The target is a sigma-70 family RNA polymerase sigma factor from Microbacteriaceae, or possibly one domain of it. Sigma factors direct bacterial RNA polymerase to promoters.

Target sequence: MTAAGGTNEYELWAWAVEGDAGAFGEIFDLHRDRVFGHALRALASRHDAEDVTAIAFLELWRHRRRVRVVNGSIVGWLLVTTNNVCRNQARSARRYRLALAKLSPDPSHPDPADDAGVGIDRARRAPGVRAVFAQLSARDQDILTLCVLEELTTAEAALALRIPIGTVKSRLYRAKSRMAELLLTAAPEAREGWSL

Starting minibinder, 83 residues: MDKEDYAFTRFFLVLFMVKEDKRGGNPLYQIMLDIAKDFKAYLNGESPLSKEELIEKIRKAKNSLKGSEEEKRVVEELIEVIK

Folding the sequences together gives this model.
């Protein structure tokens, strides 16, 4: 069974939920670049963004029966999941890499790096909006992703997150306020001449 | 995503989907797993095969994916990337 041309995402997703690999492949094609771009902005690492993209779609597959089409797409769920994968980067990447390792001929296990001082913070020193977004709570990150980046209405975000619309409205207000507050205290704005 | 990242990601997603499909997809899993192992060995410099020999071996394995059009498609896309 294939999703022919002219099929909307509701029909395509219905087939993917039932396990149709071709339909899932079309879902991947529709959203992969959006997911990758989102991960790249969050992590500033192409390699890590590639891993996060694969992990997000694997999570989409595993949870497909719970994922709802909202505003004509499942992309909101994907981007919220991408946030979660980014927040748990090391554990998610390790799990994904262990799954891939079962596919290799058995080279001896690579030795751990000799680097006694693990400096993982270079990407986390990235200025401005990325660093501020990373400091937000998971709830704030998700609500900004859906309502600001994806421009879902509060009603649509409520459906996507399965929470009351009033909760979405209050979270959105707080998340915008917190983001603005953190941006005002970020060092790059101080270097540009004045405070607000 | 670039073309190589796309092909790898699609192939491994289909491999994991076949692994999780308990309805009887086990023969497909082993074929695709063997393709993955050959490809990874080549990338790591651990394969005695030339690029052309690898492609031919993968094509032969692809022809064993009976009734599995999506699996064949992602394998063909993988071949196109390594040419």
């Amino acid at each position: 069974m294939t999703a022919a041309g002219g099929t909307n995402e509701y029909e395509l997703w219905a087939w993917a939920v039932e396990g149709d690999a071709g339909a899932f492949g079309e879902i991947f094609d529709l959203h992969r670049d959006r997911v990758f771009g989102h991960a790249l902005r969050a992590l500033a690492s192409r390699h890590d963004a590639e891993d996060v993209t694969a992990i997000a779609f694997l999570e989409l597959w595993r949870h497909r029966r719970r994922v709802r089409v909202v505003n004509g797409s499942i992309v909101g769920w994907l981007l919220v999941t991408t946030n979660n994968v980014c927040r748990n980067q090391a554990r998610s990447a390790r799990r994904y890499r262990l799954a891939l390792a079962k596919l290799s001929p058995d080279p001896s296990h690579p030795d751990p790096a000799d680097d006694a001082g693990v400096g993982i913070d270079r990407a986390r020193r990235a200025p401005g909006v990325r660093a501020v977004f990373a400091q937000l709570s998971a709830r704030d990150q998700d609500i900004l992703t859906l309502c600001v980046l994806e421009e879902l209405t509060t009603a649509e975000a409520a459906l996507a997150l399965r929470i009351p619309i009033g909760t979405v409205k209050s979270r959105l207000y707080r998340a915008k306020s917190r983001m603005a507050e953190l941006l005002l205290t970020a060092a790059p704005e101080a270097r540009e001449g004045w405070s607000l | 995503m670039d073309k190589e990242d796309y092909a790898f990601t699609r192939f491994f997603l289909v491999l994991f989907m076949v692994k999780e499909d308990k309805r009887g997809g086990n023969p497909l899993y082993q074929i695709m797993l063997d393709i993955a192992k050959d490809f990874k060995a080549y990338l790591n410099g651990e394969s005695p095969l030339s690029k052309e020999e690898l492609i031919e071996k993968i094509r032969k394995a692809k022809n064993s994916l009976k009734g599995s059009e999506e699996e064949k498609r992602v394998v063909e896309e993988l071949i196109e990337v390594i040419k």

The site is mostly helical. Target F24, F28, A54, F57, L58 and W61 form a hydrophobic surface, with D29, R32, R46 and E50 supplying charges and L100 and L103 a further nonpolar patch. The binder lays helix 1 across this site, while helix 2 meets the target around L103.

All structures and outcomes here are computed, with each effect coming from a comparison of predicted interfaces and none from measurement. Each design is built on, and compared with, the best so far, called the template.

## Design 1: D5S+T9N

Next to the starting binder, D5S+T9N is predicted to bind better. Binder D5 forms a salt bridge with target R46 but also sits near the negative E50. S5 hydrogen-bonds to E50 instead, and this relief of repulsion may outweigh the loss of the R46 bridges from binder D5 and D2. N9 keeps target F28 but loses A54. Neither change is tested alone, and both enter the template.

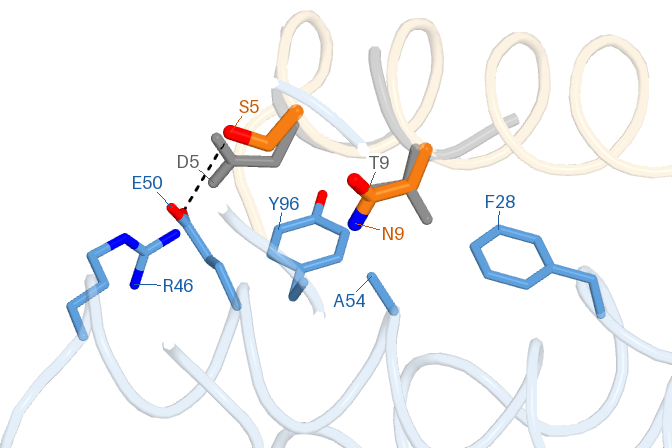
D5S+T9N near target F28, R46, E50 and A54, with old side chains gray, new ones orange and target residues blue. These views use one predicted model apiece and draw its polar contacts as dashes; the discussion ignores those that don't recur across predictions.

## Design 2: R10K+F16I+K19A

R10K+F16I+K19A is classed as neutral for predicted affinity. K10 preserves arginine's salt bridge to target D29 and its packing against G25 and F28. I16 keeps target L58 but trades W61 and R62 for L103, while A19 removes a positive charge near target K102. Gains and losses may cancel, and the template stays.

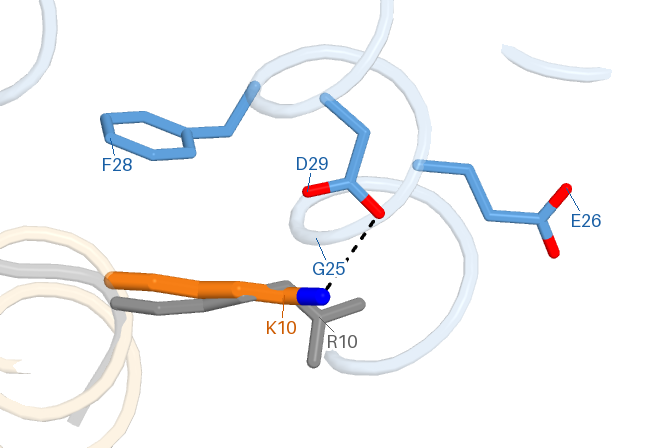
R10K beside target G25, F28 and D29.

## Design 3: M1E+L13H

M1E+L13H is expected to leave the binder far less able to bind. In the template, M1 lies against target F36, E50 and T53, and L13 nestles among F24, F28, F57 and L58. The variant has no reliable modelled position, so any explanation is an inference: glutamate may repel E50, and polar histidine probably suits the hydrophobic cluster poorly.

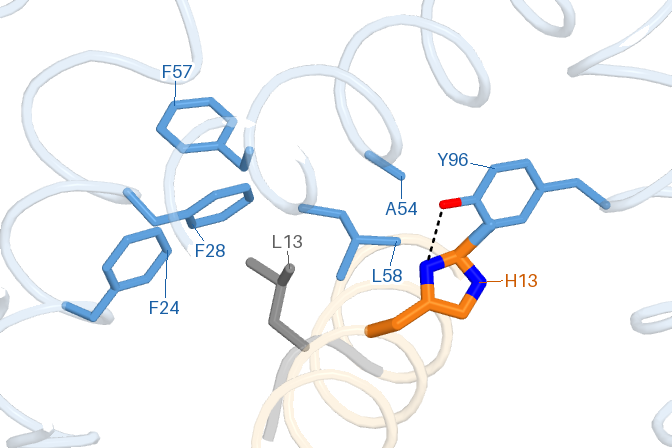
L13H among target F24, F28, F57 and L58.

## Design 4: R10F+E20D+K40R

R10F+E20D+K40R seems to hurt predicted binding badly. No dependable complex emerges. Phenylalanine cannot replace the salt bridge from binder R10 to target D29, whereas binder E20 and K40 only graze target W61 and L100, respectively. Position 10 thus appears to have the most to lose.

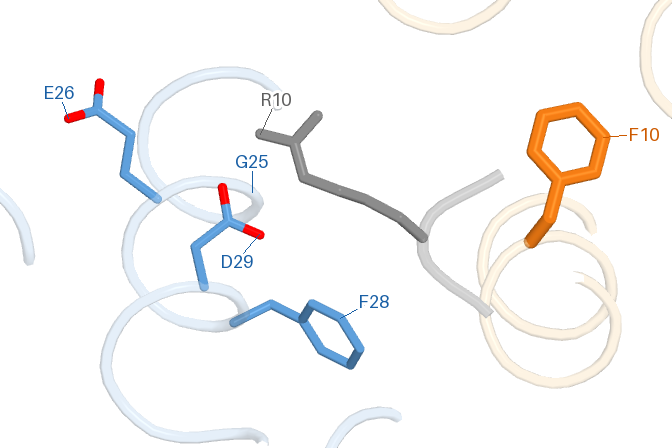
R10F laid onto the template's pose, near target G25, F28 and D29.

## Design 5: M1Y+S5N+R10H

M1Y+S5N+R10H performs far worse than the template in prediction. Its placement is uncertain, but the old contacts suggest reasons. Mostly neutral histidine is a weak partner for target D29, asparagine may disturb the hydrogen bond from binder S5 to target E50, and rigid tyrosine may not fit where flexible M1 meets target F36.

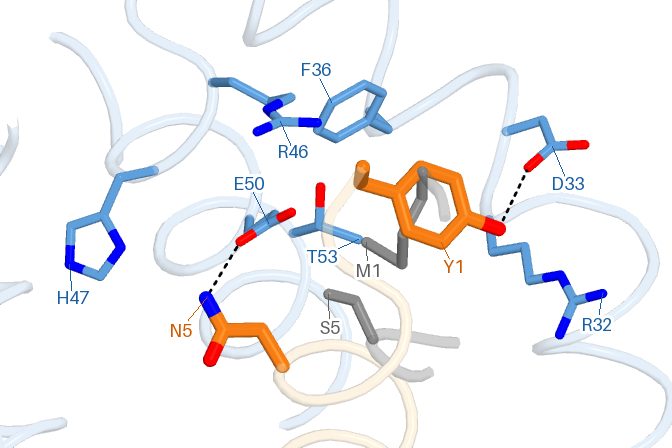
M1Y+S5N near target F36, R46, E50 and T53.

## Design 6: S5D+F16Y+L33F

Next to the template, S5D+F16Y+L33F is predicted to bind much worse. D5 returns a negative charge to the neighborhood of target E50. Y16 adds a hydroxyl to a ring that rests against target L58, W61 and R62, and F33 adds bulk where helix 2 meets target L103. Without a trustworthy structure, any of these could be responsible.

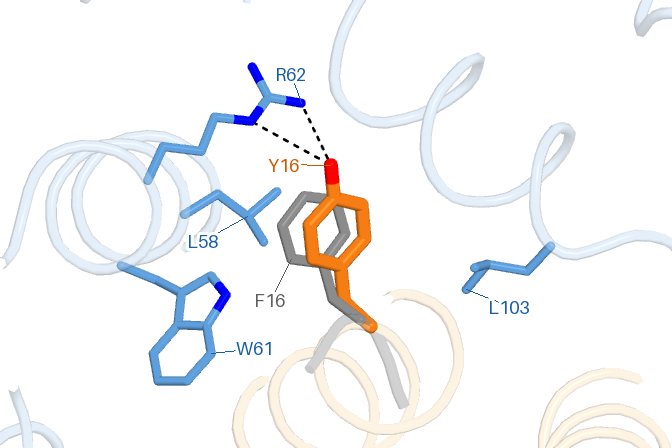
F16Y beside target L58, W61, R62 and L103.

## Design 7: S5E+Y6F

S5E+Y6F is classed as strongly reducing predicted affinity. The new contacts cannot be read with confidence. Binder Y6, which leans on target R32, loses only its hydroxyl, while position 5 again becomes acidic near target E50. Repulsion there would agree with designs 1 and 6.

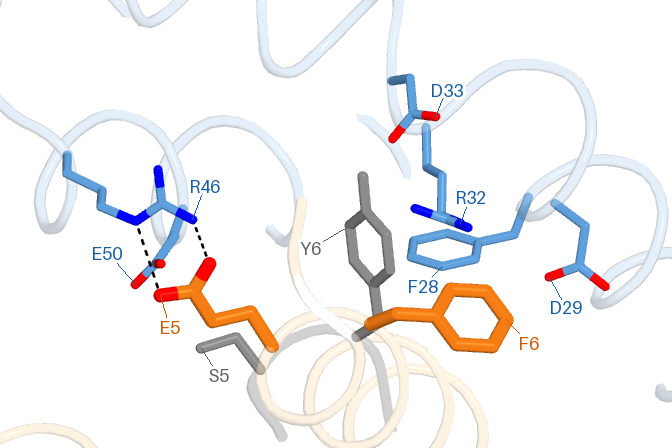
S5E+Y6F near target R32, D33, R46 and E50.

## Design 8: A36L+K37Q

A36L+K37Q is expected to leave the binder about as able to bind as before. Both helix 2 positions contact target L103 in the template. Q37 adds a hydrogen bond to that residue's backbone and reaches target S104, but the larger L36 only brushes L103. The new contacts bring no net gain, and the template stays.

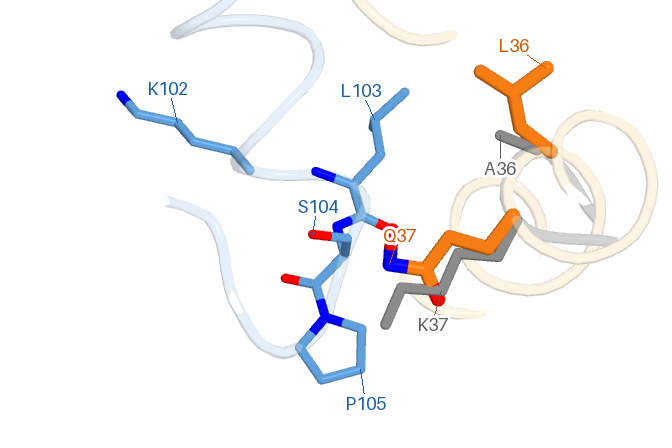
A36L+K37Q beside target K102, L103, S104 and P105.

## Design 9: M1F+Y6Q+E70F

M1F+Y6Q+E70F appears very harmful to modelled binding. Q6 removes the ring lying against target R32, F1 stiffens the side chain by target F36, and F70 puts a bulky ring where helix 4 meets target A21 and G22. The binder cannot be placed reliably, so the cause remains open.

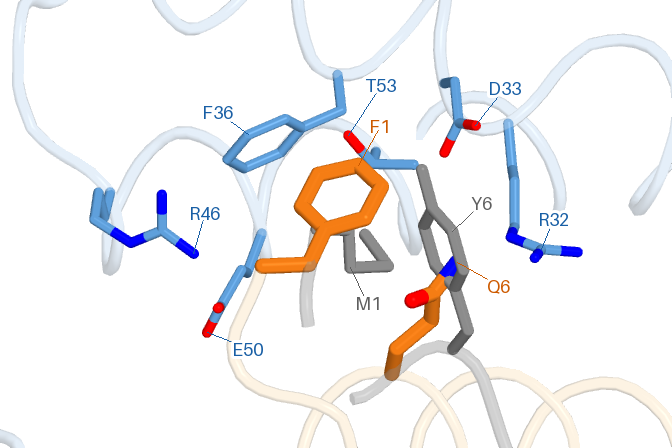
M1F+Y6Q near target R32, D33, F36 and E50.

## Design 10: Y6P+F8L

Against the target, Y6P+F8L is computed to perform far worse than the template. No convincing arrangement is found. Binder Y6 normally contacts target R32, and F8 contacts target L100. Proline removes the aromatic ring and lacks a backbone amide hydrogen, so it may also distort the beginning of helix 1.

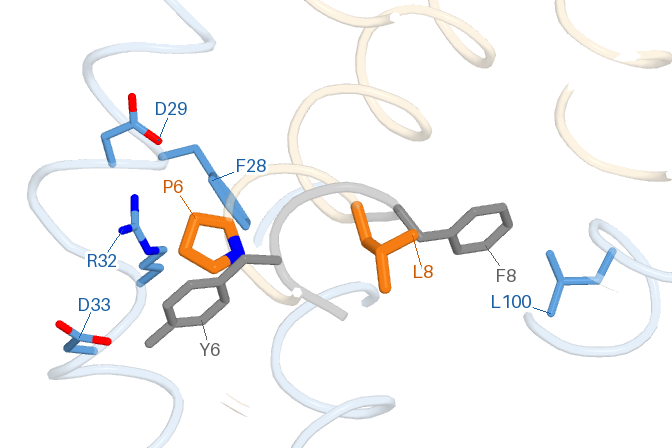
Y6P+F8L laid onto the template's pose, near target F28, R32 and L100.

## Design 11: L13E+E70L

Compared with the template, L13E+E70L is predicted to bind far worse. The complex is poorly defined, but keeping the old arrangement would bury E13 among target F24, F28, F57 and L58. Stripping water from a charge without supplying a partner is costly. E70L, beside target A21 and G22, may contribute too.

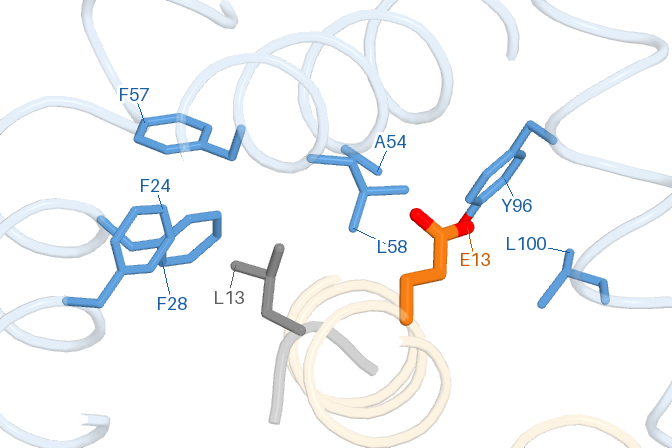
L13E laid onto the template's pose, among target F24, F28, F57 and L58.

## Design 12: K19Q+E70L

K19Q+E70L falls in the class of large predicted affinity losses. The binder again finds no dependable position. Q19 removes a like charge near target K102, as A19 does without net harm in design 2. Suspicion therefore leans toward E70L, although the packing of binder E70 against target A21 and G22 does not explain so large an effect.

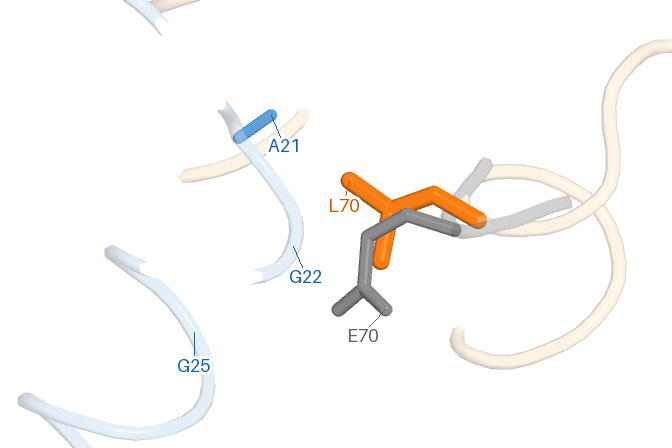
E70L beside target A21, G22 and G25.

## Design 13: R10Y+F16K

R10Y+F16K is expected to leave the binder much less able to bind. Although the new geometry is uncertain, both changes look chemically mismatched. Y10 gives up the charge that pairs with target D29, and K16 brings a positive charge toward the target's hydrophobic L58 and W61 and positive R62.

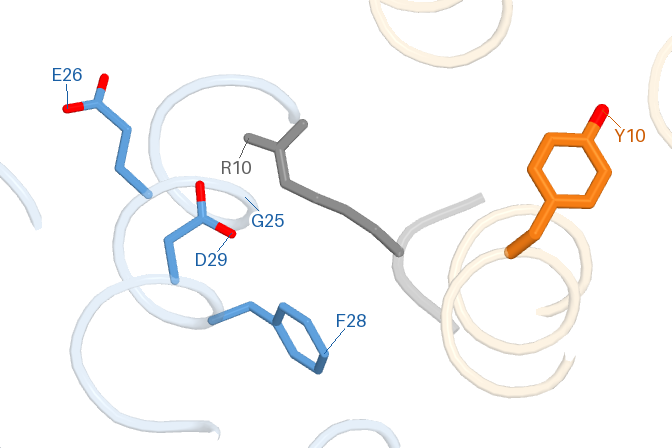
R10Y laid onto the template's pose, near target G25, F28 and D29.

## Design 14: F8L+E20D

F8L+E20D seems to help predicted binding. Where E20 only skims target W61, the shorter D20 rests against it and forms a hydrogen bond. L8 gives up the contact with target L100, while binder N9, L15 and F16 gain target A54, L103 and A99, respectively. Binder M1 loses target F36, and R10 loses G25 and the D29 salt bridge.

Helix 1 may be settling into a better overall fit. Both changes enter the template, which casts more suspicion on R10F in design 4 and Y6P in design 10.

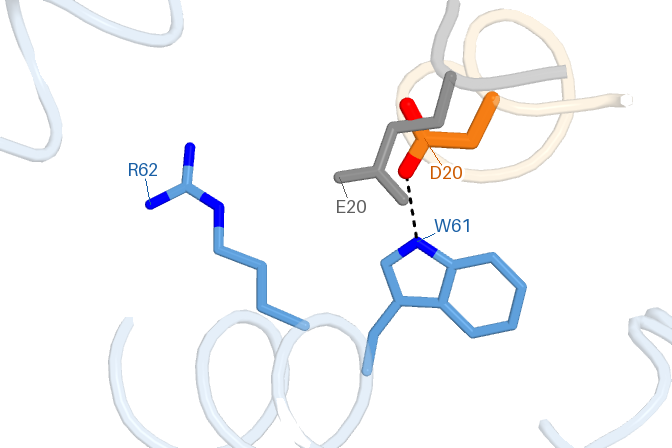
E20D beside target W61 and R62.

## Design 15: V14Y+L28D+K40R

V14Y+L28D+K40R is computed to perform better than the template. V14 has no stable contact, but the larger Y14 reaches target A21, plausibly widening the interface. R40 just grazes target L100, and binder position 28 makes no lasting contact before or after. Binder M1 regains target F36, and R10 recovers G25 and the D29 bridge. All three changes are carried forward, with their separate shares unknown.

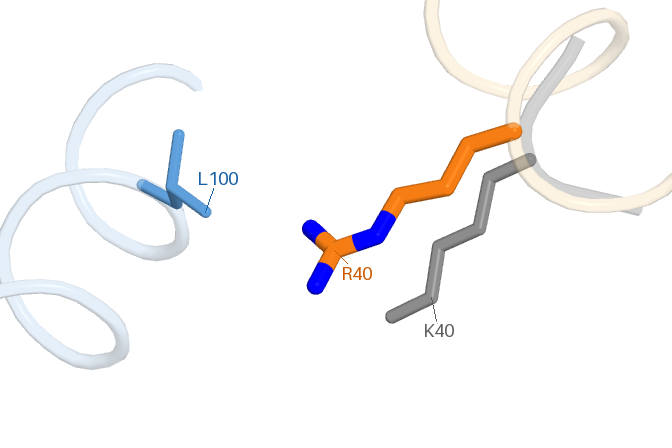
K40R near target L100, with the old binder laid onto the new pose.

## Design 16: N9M+Y14V

Next to the template, N9M+Y14V is predicted to bind worse. Returning to V14 loses target A21. M9 keeps target F28 and A54 and extends to E50 and T53, while binder M1 leaves F36, E50 and T53 for R32. The longer side chain may simply displace M1, so its extra contacts need not be a gain.

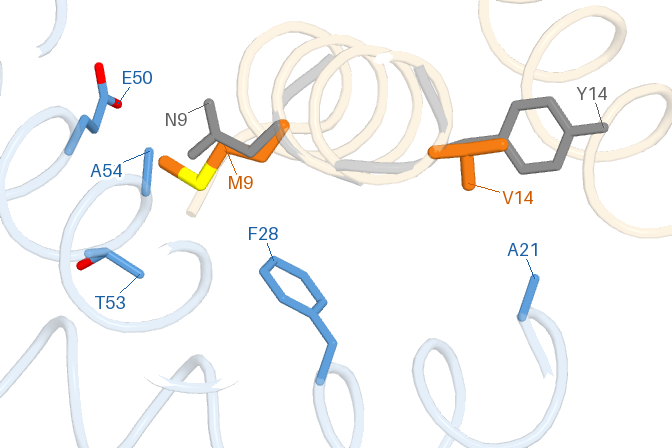
N9M+Y14V near target A21, F28, E50, T53 and A54.

## Design 17: L33F+R40E

L33F+R40E is classed as sharply lowering predicted affinity. No reliable complex is obtained. Binder L33 fits against target L103 and S104, where phenylalanine may be too bulky, consistent with design 6. R40 has only a glancing contact with target L100, but an effect of reversing its charge cannot be excluded.

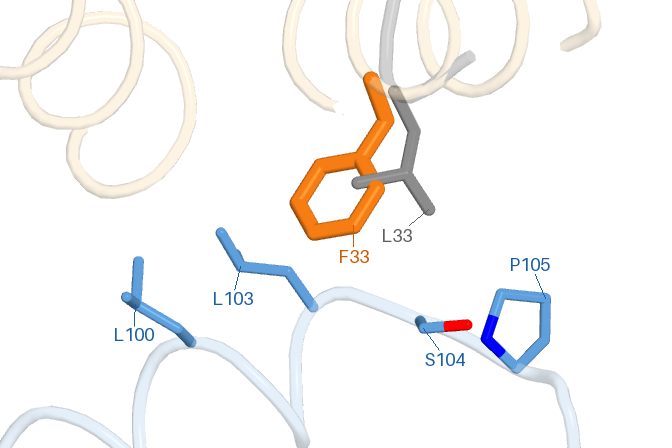
L33F laid onto the template's pose, near target L100, L103, S104 and P105.

## What the target favors

The best overall is design 15, which carries D5S+F8L+T9N+V14Y+E20D+L28D+K40R. It is predicted to bind far better than the start, through a confidently modelled interface.

Final sequence: MDKESYALNRFFLYLFMVKDDKRGGNPDYQIMLDIAKDFRAYLNGESPLSKEELIEKIRKAKNSLKGSEEEKRVVEELIEVIK

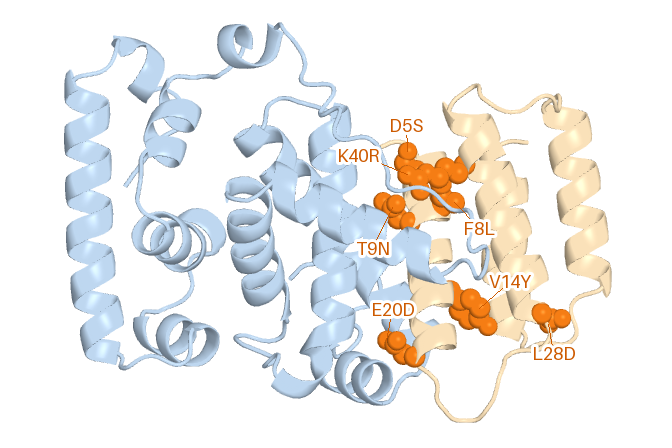
The whole final complex, with the target pale blue, the binder pale orange and side chains that differ from the start as orange spheres.

The predictions favor a hydrophobic face on helix 1. Binder L13 sits among target F24, F28, F57 and L58, M17 reaches F24 and W61, and F12, L15 and F16 together cover the patch around L100 and L103. Helix 2 supports this face with L33 and with Y29, which hydrogen-bonds to the backbone of target L103.

Around that core, they favor a small neutral residue at binder position 5 near target E50, a positive one at 10 facing D29, and a short hydrogen-bond acceptor at 20 for W61. They also favor keeping binder M1, Y6, N9 and E70, with tyrosine at 14 to reach target A21.

The predictions argue against acids at binder position 5, proline at 6, rings at 10, polar or charged residues at 13, lysine at 16, phenylalanine at 33 and hydrophobic replacements at 70. Because every design combines changes, each of these preferences is an inference from the pattern of results.